# Mutating a nanobody against a Corallincola Hpt domain

The target is an Hpt domain-containing protein from Corallincola, possibly a single domain of it.

Target sequence: MNTSCLSEETLEKLLADTGIALWPQLRTCFIDEAQSRVEALSNCSNDRQLLLRESHTLCTSGATFGAIVLSECAGRIEGLALAGSPEEINELIAQLERLWQQTQSELLAYQPKEP

Starting nanobody (VHH): QVQLVESGGGLVQAGDSLRLSCAASGRTFRKPLMAWFRQAPGKEREFVAAIIWKYGDTYYADSVRGRFTISKDNAKNTVNLRMNSLKSEDTAIYYCAAFVLELDPDGYPSPWKFYWGQGTQVTVSS

The predicted pose of the binder on its target:
């Protein structure tokens, strides 16, 4: 049974324009950028504007790469960034860190199918 | 919005070398990946070479490995493709491509977008 963090439909659409040959490079770039966003979110609990920008970036980038579960979590952080309780935000950041590990593993294992 | 402009194409003979350039302009936040693709008449567009901007790591299609070299110029915000030992099979329109994080009108980084240049023709005669 599939409990995937990824949307294969979204990944197929992303790769339709470029073909699958570029996937290893695209994956590397997304993983590097997403790791930076997750690290920034883990370290910015006192800066609500930075929290907003970093969570927004991860939410939209995750959606582009089919990381739908990660994107939804980032979107919840984005929604609380300016006025949410610090405790609730920190719980979501801890969840985001766990989801990022799962998402990264699935991205590394994903093998696109040739049309 | 990002614009990519290719230059350097032309008509050459088999065995010649040619250098393509691609200039990127616009409001970029980051440019994680730039690449060259090509499309020969009657064929689908195919990957040629890519560079990961931050580290300079390069990647090549098997058909061009050892003959083509992708490189970047940070100061000019360009990517180049040096094509050596050209063959008639290399005849194609060559497209620059970039996978970019840019600033949206509100000042936030927008989602990743893939941009294509208009292409430059390379013709290799026998």
């Amino acid at each position: 049974m599939n409990t995937s963090c990824l949307s294969e439909e979204t990944l197929e659409k992303l790769l339709a324009d470029t073909g699958i040959a570029l996937w290893p490079q695209l994956r590397t770039c997304f993983i590097d950028e997403a790791q930076s966003r997750v690290e920034a979110l883990s370290n910015c609990s006192n800066d609500r504007q930075l929290l907003l920008r970093e969570s927004h970036t991860l939410c939209t980038s995750g959606a582009t790469f089919g990381a739908i579960v990660l994107s939804e979590c980032a979107g919840r952080i984005e929604g609380l960034a300016l006025a949410g309780s610090p405790e609730e935000i920190n719980e979501l950041i801890a969840q985001l860190e766990r989801l990022w590990q799962q998402t990264q593993s699935e991205l590394l294992a994903y093998q696109p199918k040739e049309p | 919005q990002v614009q990519l402009v290719e230059s350097g194409g032309g008509l050459v003979q088999a065995g010649d070398s040619l250098r393509l350039s691609c200039a990127a302009s616009g409001r970029t936040f980051r440019k994680p990946l730039m690449a060259w693709f090509r499309q020969a008449p009657g064929k689908e567009r195919e990957f040629v070479a890519a560079i990961i901007w931050k580290y300079g790591d390069t990647y090549y299609a098997d058909s061009v490995r050892g003959r083509f070299t992708i490189s970047k110029d940070n100061a000019k915000n360009t990517v180049n493709l040096r094509m050596n030992s050209l063959k008639s099979e290399d005849t194609a329109i060559y497209y620059c491509a970039a996978f970019v994080l840019e600033l949206d009108p509100d000042g936030y980084p927008s989602p990743w977008k893939f941009y294509w240049g208009q292409g430059t023709q390379v013709t290799v005669s026998s």

The target's site is helical, with a largely nonpolar patch (L22, L26, C29, F30, F65), acidic D32 and E33, and a polar stretch (H56, T57, T60, S61). Numbering is sequential along each chain, with no antibody scheme.

All structures and outcomes here are predicted, not measured. Each step mutates the working design, the best binder so far.

## Step 1

The mutations are Y to I at position 59 (CDR2) and P to L at position 109 (CDR3), which touch target Q25 and T57, respectively. Predicted affinity decreases. Both contacts survive, and although binder W116 stops packing against target D17, the cause is unclear.

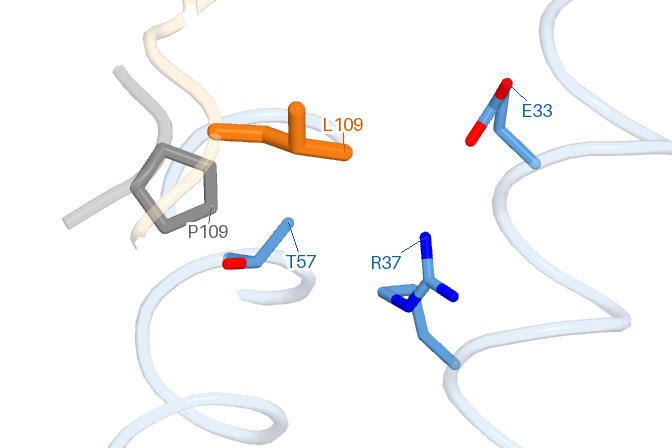
P to L at position 109 with target E33, R37 and T57 (old side chain gray, new orange, target blue). Throughout, dashed lines are the polar contacts of just the one model drawn; the discussion ignores those that don't recur across predictions.

## Step 2

R to Y at position 30 (CDR1) accompanies W to V at position 112 (CDR3). R30 salt-bridges target E33; W112 contacts target C29, F30, E33 and F65 and hydrogen-bonds to S61. The calculation strongly disfavors the pair. No reliable pose emerges, plausibly because valine cannot fill the indole's space and tyrosine lacks arginine's charge.

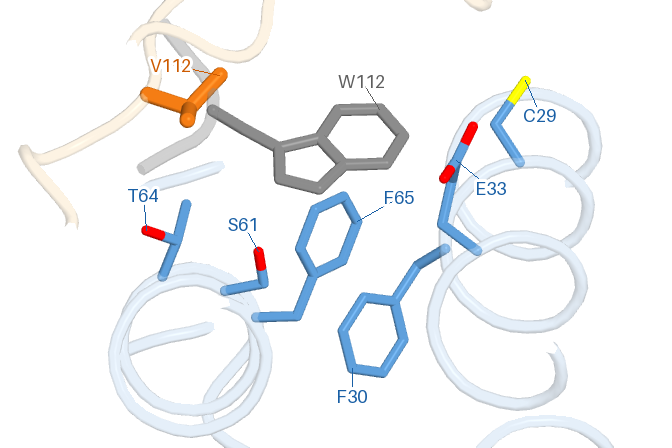
W to V at position 112, overlaid on the earlier pose, with target C29, F30, S61 and F65.

## Step 3

This step combines L to F at position 33 (CDR1) with G to Y at position 107 and Y to F at position 108 (CDR3). L33 touches target L22, Q25, L26 and C29, G107 has no steady partner, and Y108 meets target L52, R53 and H56. Predicted affinity decreases sharply. F33 loses Q25, F108 keeps only H56, and Y107 gains nothing. Added bulk may be distorting the fit.

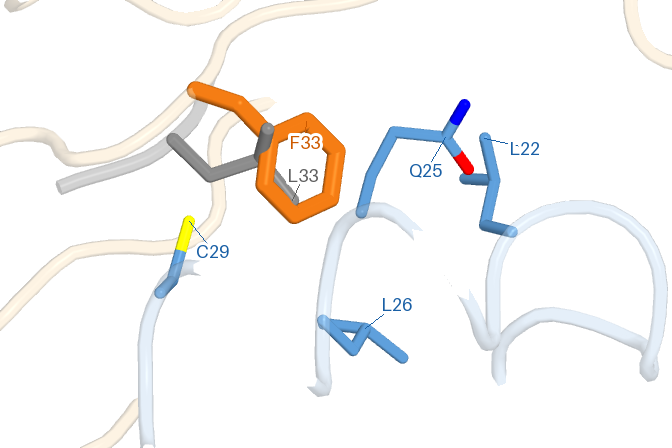
L to F at position 33 with target L22, Q25, L26 and C29.

## Step 4

K to Y at position 54 (CDR2) joins L to T at position 101 (CDR3). K54 grazes target D32, while L101 brushes target E33 and S61. The predicted effect is negative. Neither replacement makes steady contact, and binder Y108, P111 and W112 lose some packing, suggesting that CDR3 shifts.

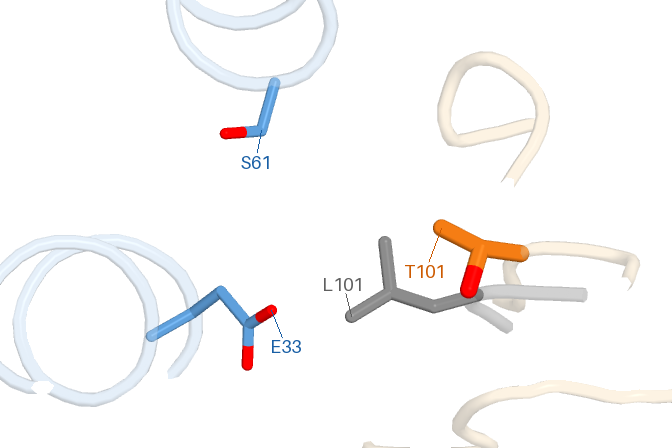
L to T at position 101 with target E33 and S61.

## Step 5

L to F at position 33, on the target's nonpolar patch, comes with F to T at position 114 (CDR3), against target T18. They are expected to hurt badly. The binder cannot be placed reliably, perhaps from crowding at 33 or lost aromatic packing at 114.

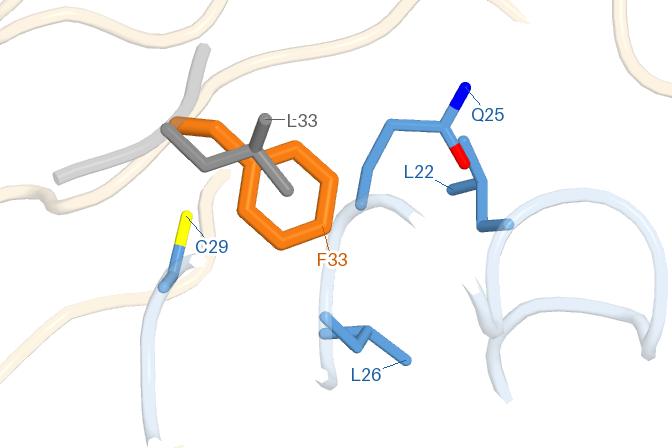
L to F at position 33 beside target L22, Q25, L26 and C29.

## Step 6

The mutations are P to R at position 32 (CDR1), A to I at position 50 (CDR2) and Y to Q at position 59. The originals touch target C29, L22 (lightly) and Q25, respectively. The predicted effect is strongly negative. The pose is uncertain; a charge beside the nonpolar patch may contribute.

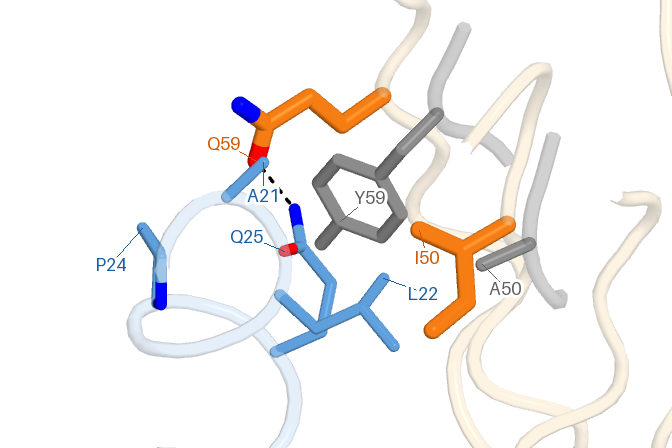
Y to Q at position 59 and A to I at position 50 with target L22 and Q25.

## Step 7

K to S at position 54, near target D32, accompanies F to L at position 99 (CDR3), which contacts target L14, L26 and F65. The calculation disfavors this. S54 has no steady partner, L99 retains only F65, and binder W112 loses its hydrogen bond. Leucine probably spans less of the patch.

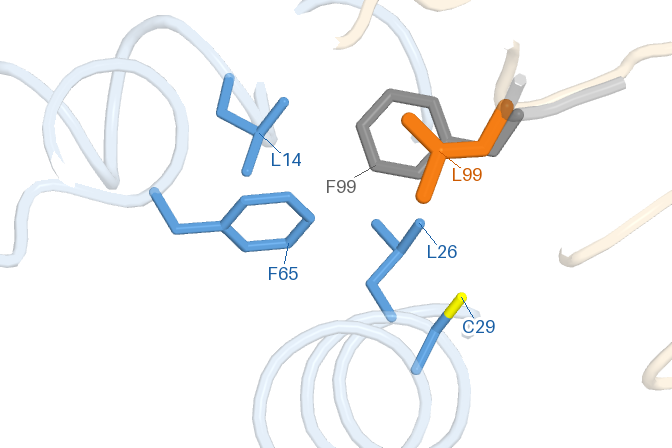
F to L at position 99 with target L14, L26 and F65.

## Step 8

CDR3 takes F to I at position 99, G to A at position 107 and F to M at position 114. The two rings cover target L14, T18, L26 and F65; G107 makes no steady contact. Predicted affinity decreases greatly. No dependable complex results, possibly because hydrophobicity alone cannot replace the rings' shape.

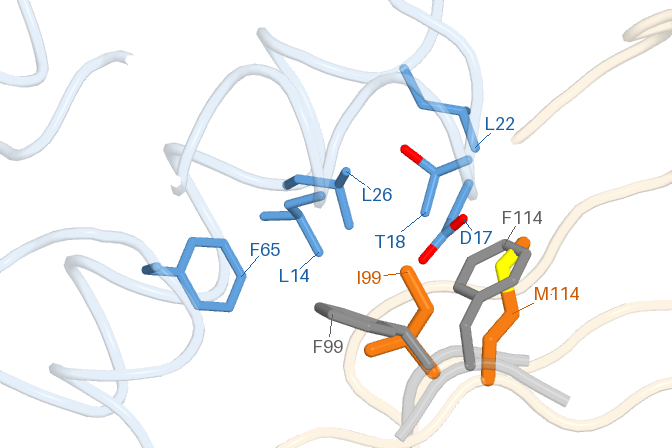
F to I at position 99 and F to M at position 114 with target L14, T18, L26 and F65.

## Step 9

F to R at position 99, on the nonpolar patch, joins S to N at position 110 (CDR3), which grazes target T60. The pair is strongly disfavored by the calculation. Placement is unreliable, and burying a charge is a likely cost.

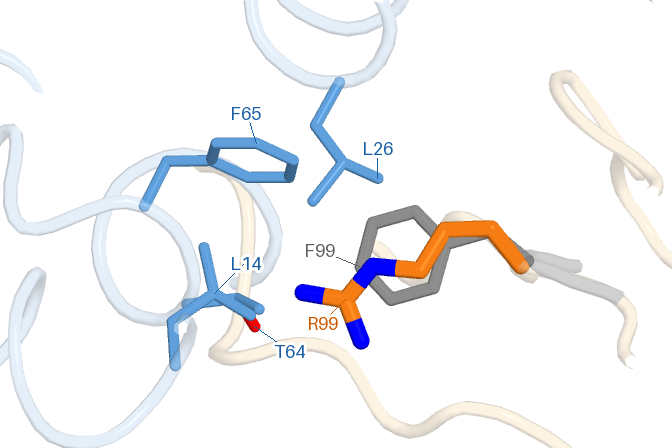
F to R at position 99, overlaid on the earlier pose, with target L14, L26 and F65.

## Step 10

This step makes Y to S at position 55 (CDR2), F to D at position 99 and Y to Q at position 108. Y55 brushes target D32, F99 covers the nonpolar patch, and Y108 meets target L52, R53 and H56. The set is expected to hurt greatly. No credible pose appears, perhaps because three rings disappear and a carboxylate faces nonpolar residues.

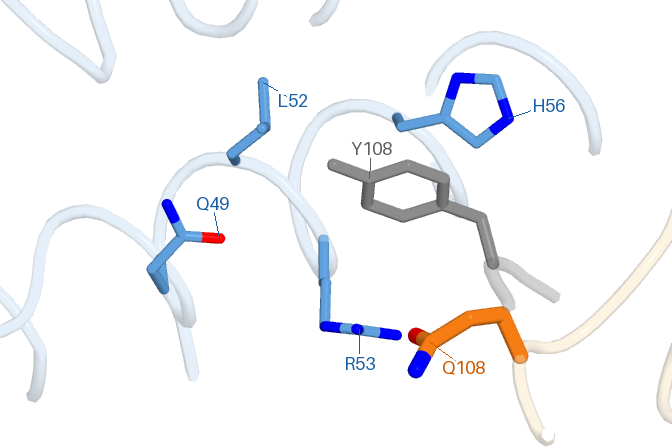
Y to Q at position 108, overlaid on the earlier pose, with target L52, R53 and H56.

## Step 11

The mutations are P to F at position 32, A to L at position 50 and L to H at position 101. P32 rests on target C29; A50 grazes target L22, and L101 target E33 and S61. Predicted affinity decreases. F32 adds E33 and L50 packs against L22 and Q25, but H101 lacks steady contact. Binder R30, L33 and W112 each lose packing, so new bulk may displace more useful contacts.

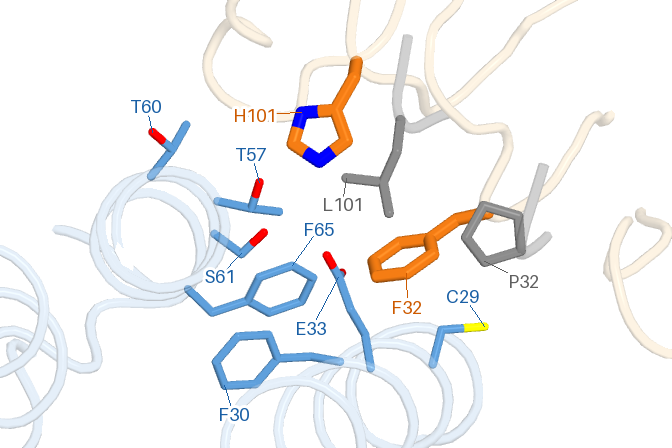
P to F at position 32 and L to H at position 101 with target C29, E33 and S61.

## Step 12

The sole mutation is L to A at position 33, amid target L22, Q25, L26 and C29. Its predicted effect is strongly negative. The pose becomes unreliable, probably because alanine leaves a cavity in the interface.

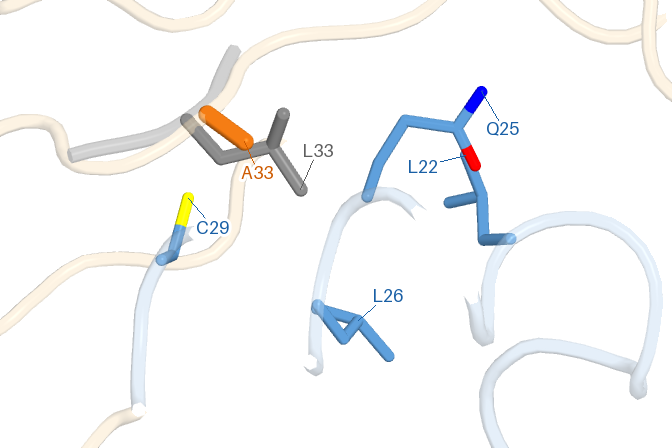
L to A at position 33 with target L22, Q25, L26 and C29.

## Step 13

I to Q at position 52 (CDR2), against target T28 and C29, accompanies F to M at position 99, against target L14, L26 and F65. The calculation disfavors them, so the starting sequence remains the working design. Q52 loses T28, M99 loses L14, and binder Y108 loosens. The flexible replacements may pack less snugly.

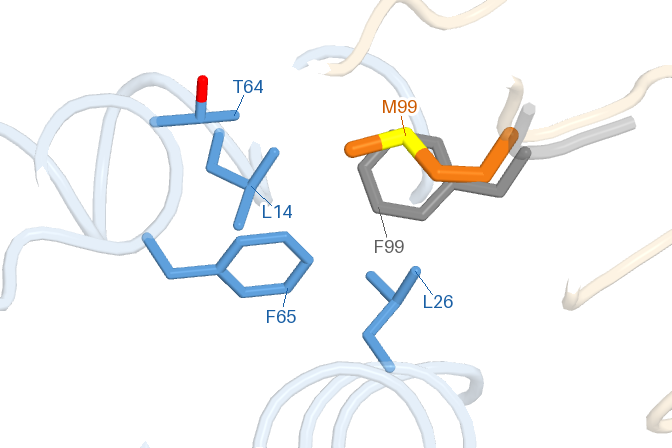
F to M at position 99 with target L14, L26 and F65.

## Step 14

The sole mutation is P to G at position 109, which rests against target T57. Predicted affinity increases, and G109 is kept. Its backbone hydrogen-bonds to target T57 and T60, while binder R45, F114 and W116 gain contacts with target D17, L26 and T18, respectively. Glycine's flexibility probably lets the backbone approach the threonines; leucine in step 1 makes no such bonds.

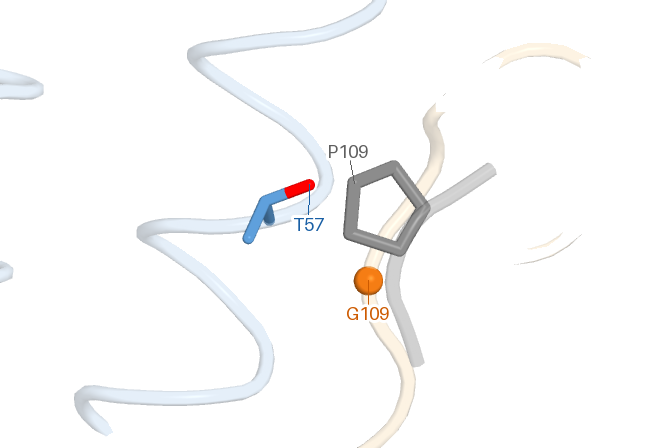
P to G at position 109 with target T57.

## Step 15

Y to F at position 108, against target L52, R53 and H56, joins S to Y at position 110, which grazes target T60. The predicted effect is positive, and both carry forward. Each keeps the same partners, while binder P111 and W112 lose some packing and K54 loses a salt bridge to target D32. The contacts do not explain the gain.

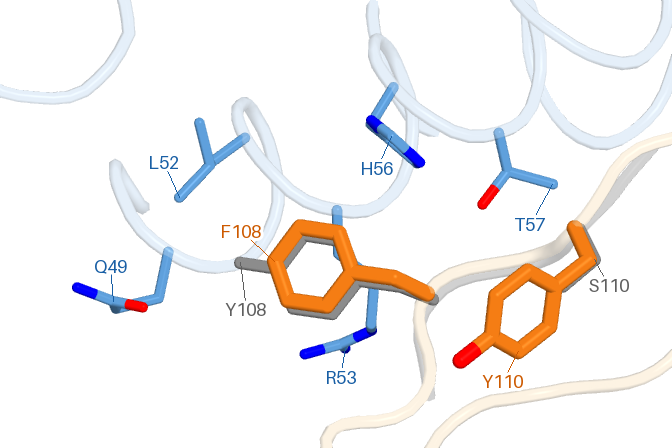
Y to F at position 108 and S to Y at position 110 with target L52, R53, H56 and T57.

## Step 16

L to R at position 33, now touching target L22, Q25 and L26, comes with Y to L at position 59, against target Q25. Predicted affinity decreases steeply, leaving the working design unchanged. There is no trustworthy pose; arginine likely suits the target's leucines poorly.

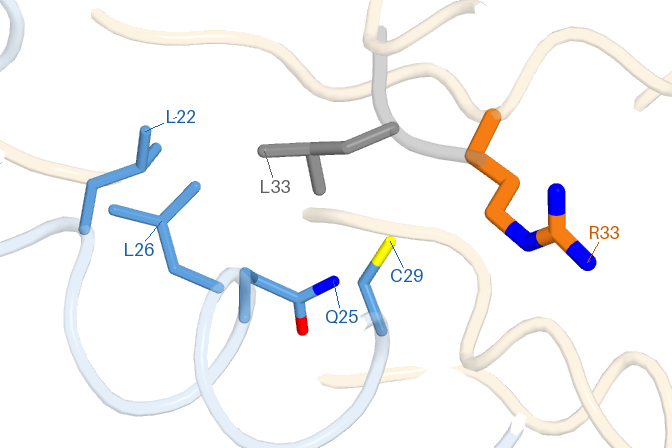
L to R at position 33 with target L22, Q25, L26 and C29.

## Step 17

The mutations are Y to R at position 55, which brushes target D32, and P to Q at position 111 (CDR3), which brushes target T60 and T64. They are expected to help and are retained. R55 packs against target T28 and salt-bridges D32, while Q111 only grazes T60. CDR3 contacts also shift: D104 hydrogen-bonds to target H56, and F99 trades target L14 and F65 for T18. Charge pairing is a plausible cause, though it is not tested alone.

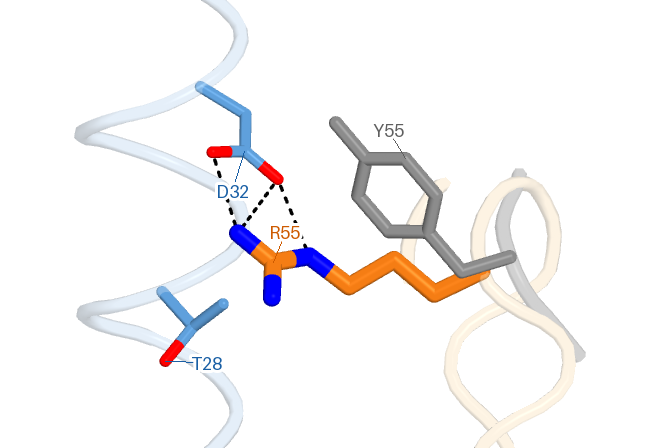
Y to R at position 55 with target T28 and D32.

## Step 18

This step makes K to S at position 54, D to S at position 106 (CDR3) and F to Y at position 108. K54 and D106 lack steady partners, and F108 now only grazes target L52 and R53. The calculation favors the set, which is kept. S54 stays free, S106 meets target H56, and Y108 packs against target L52, R53 and H56 and hydrogen-bonds to E78. The hydroxyl may anchor the altered loop, although step 15 suggests its value depends on context.

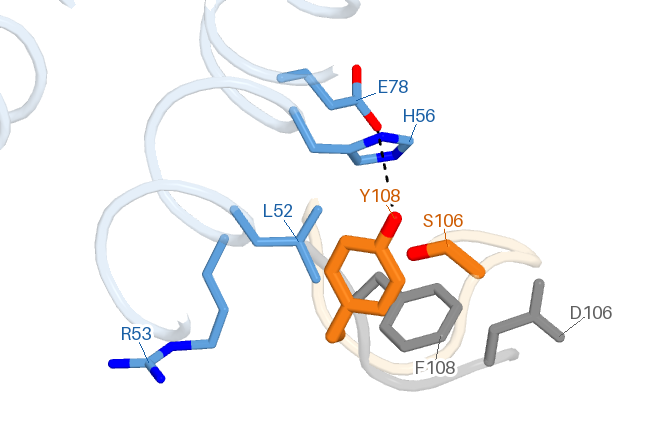
F to Y at position 108 and D to S at position 106 with target L52, R53, H56 and E78.

## The resulting design

Step 18 gives the best design, with predicted affinity far above the start. It carries S54, R55, S106, G109, Y110 and Q111, with position 108 back to tyrosine.

Final sequence: QVQLVESGGGLVQAGDSLRLSCAASGRTFRKPLMAWFRQAPGKEREFVAAIIWSRGDTYYADSVRGRFTISKDNAKNTVNLRMNSLKSEDTAIYYCAAFVLELDPSGYGYQWKFYWGQGTQVTVSS

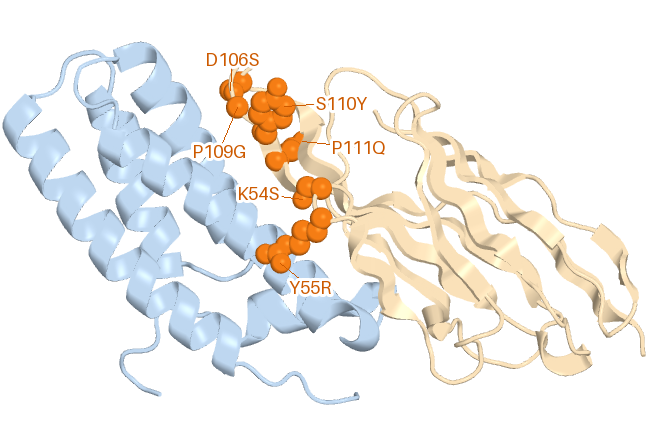
The final complex, with the target pale blue, the binder pale orange and side chains that differ from the start as orange spheres.

## What this target wants

The predictions favor a closely fitted hydrophobic core of binder L33, F99, W112 and F114, backed by framework F37 and F47 on target L22. Evidence is clearest for leucine at 33, which is tested alone; the rings at 99, 112 and 114 are replaced only alongside other mutations.

Around that core, favored designs pair binder R30 and R55 with target E33 and D32. They keep an aromatic residue at 108 and glycine at 109, with the loop backbone (at Y110 in the final model) bonding to target T57 and T60.

The calculation disfavors variants that shrink, enlarge or charge position 33, remove the core rings, or add bulk at 32 and 50. The predicted gains come from mutations at the polar rim, with the core residues left in place.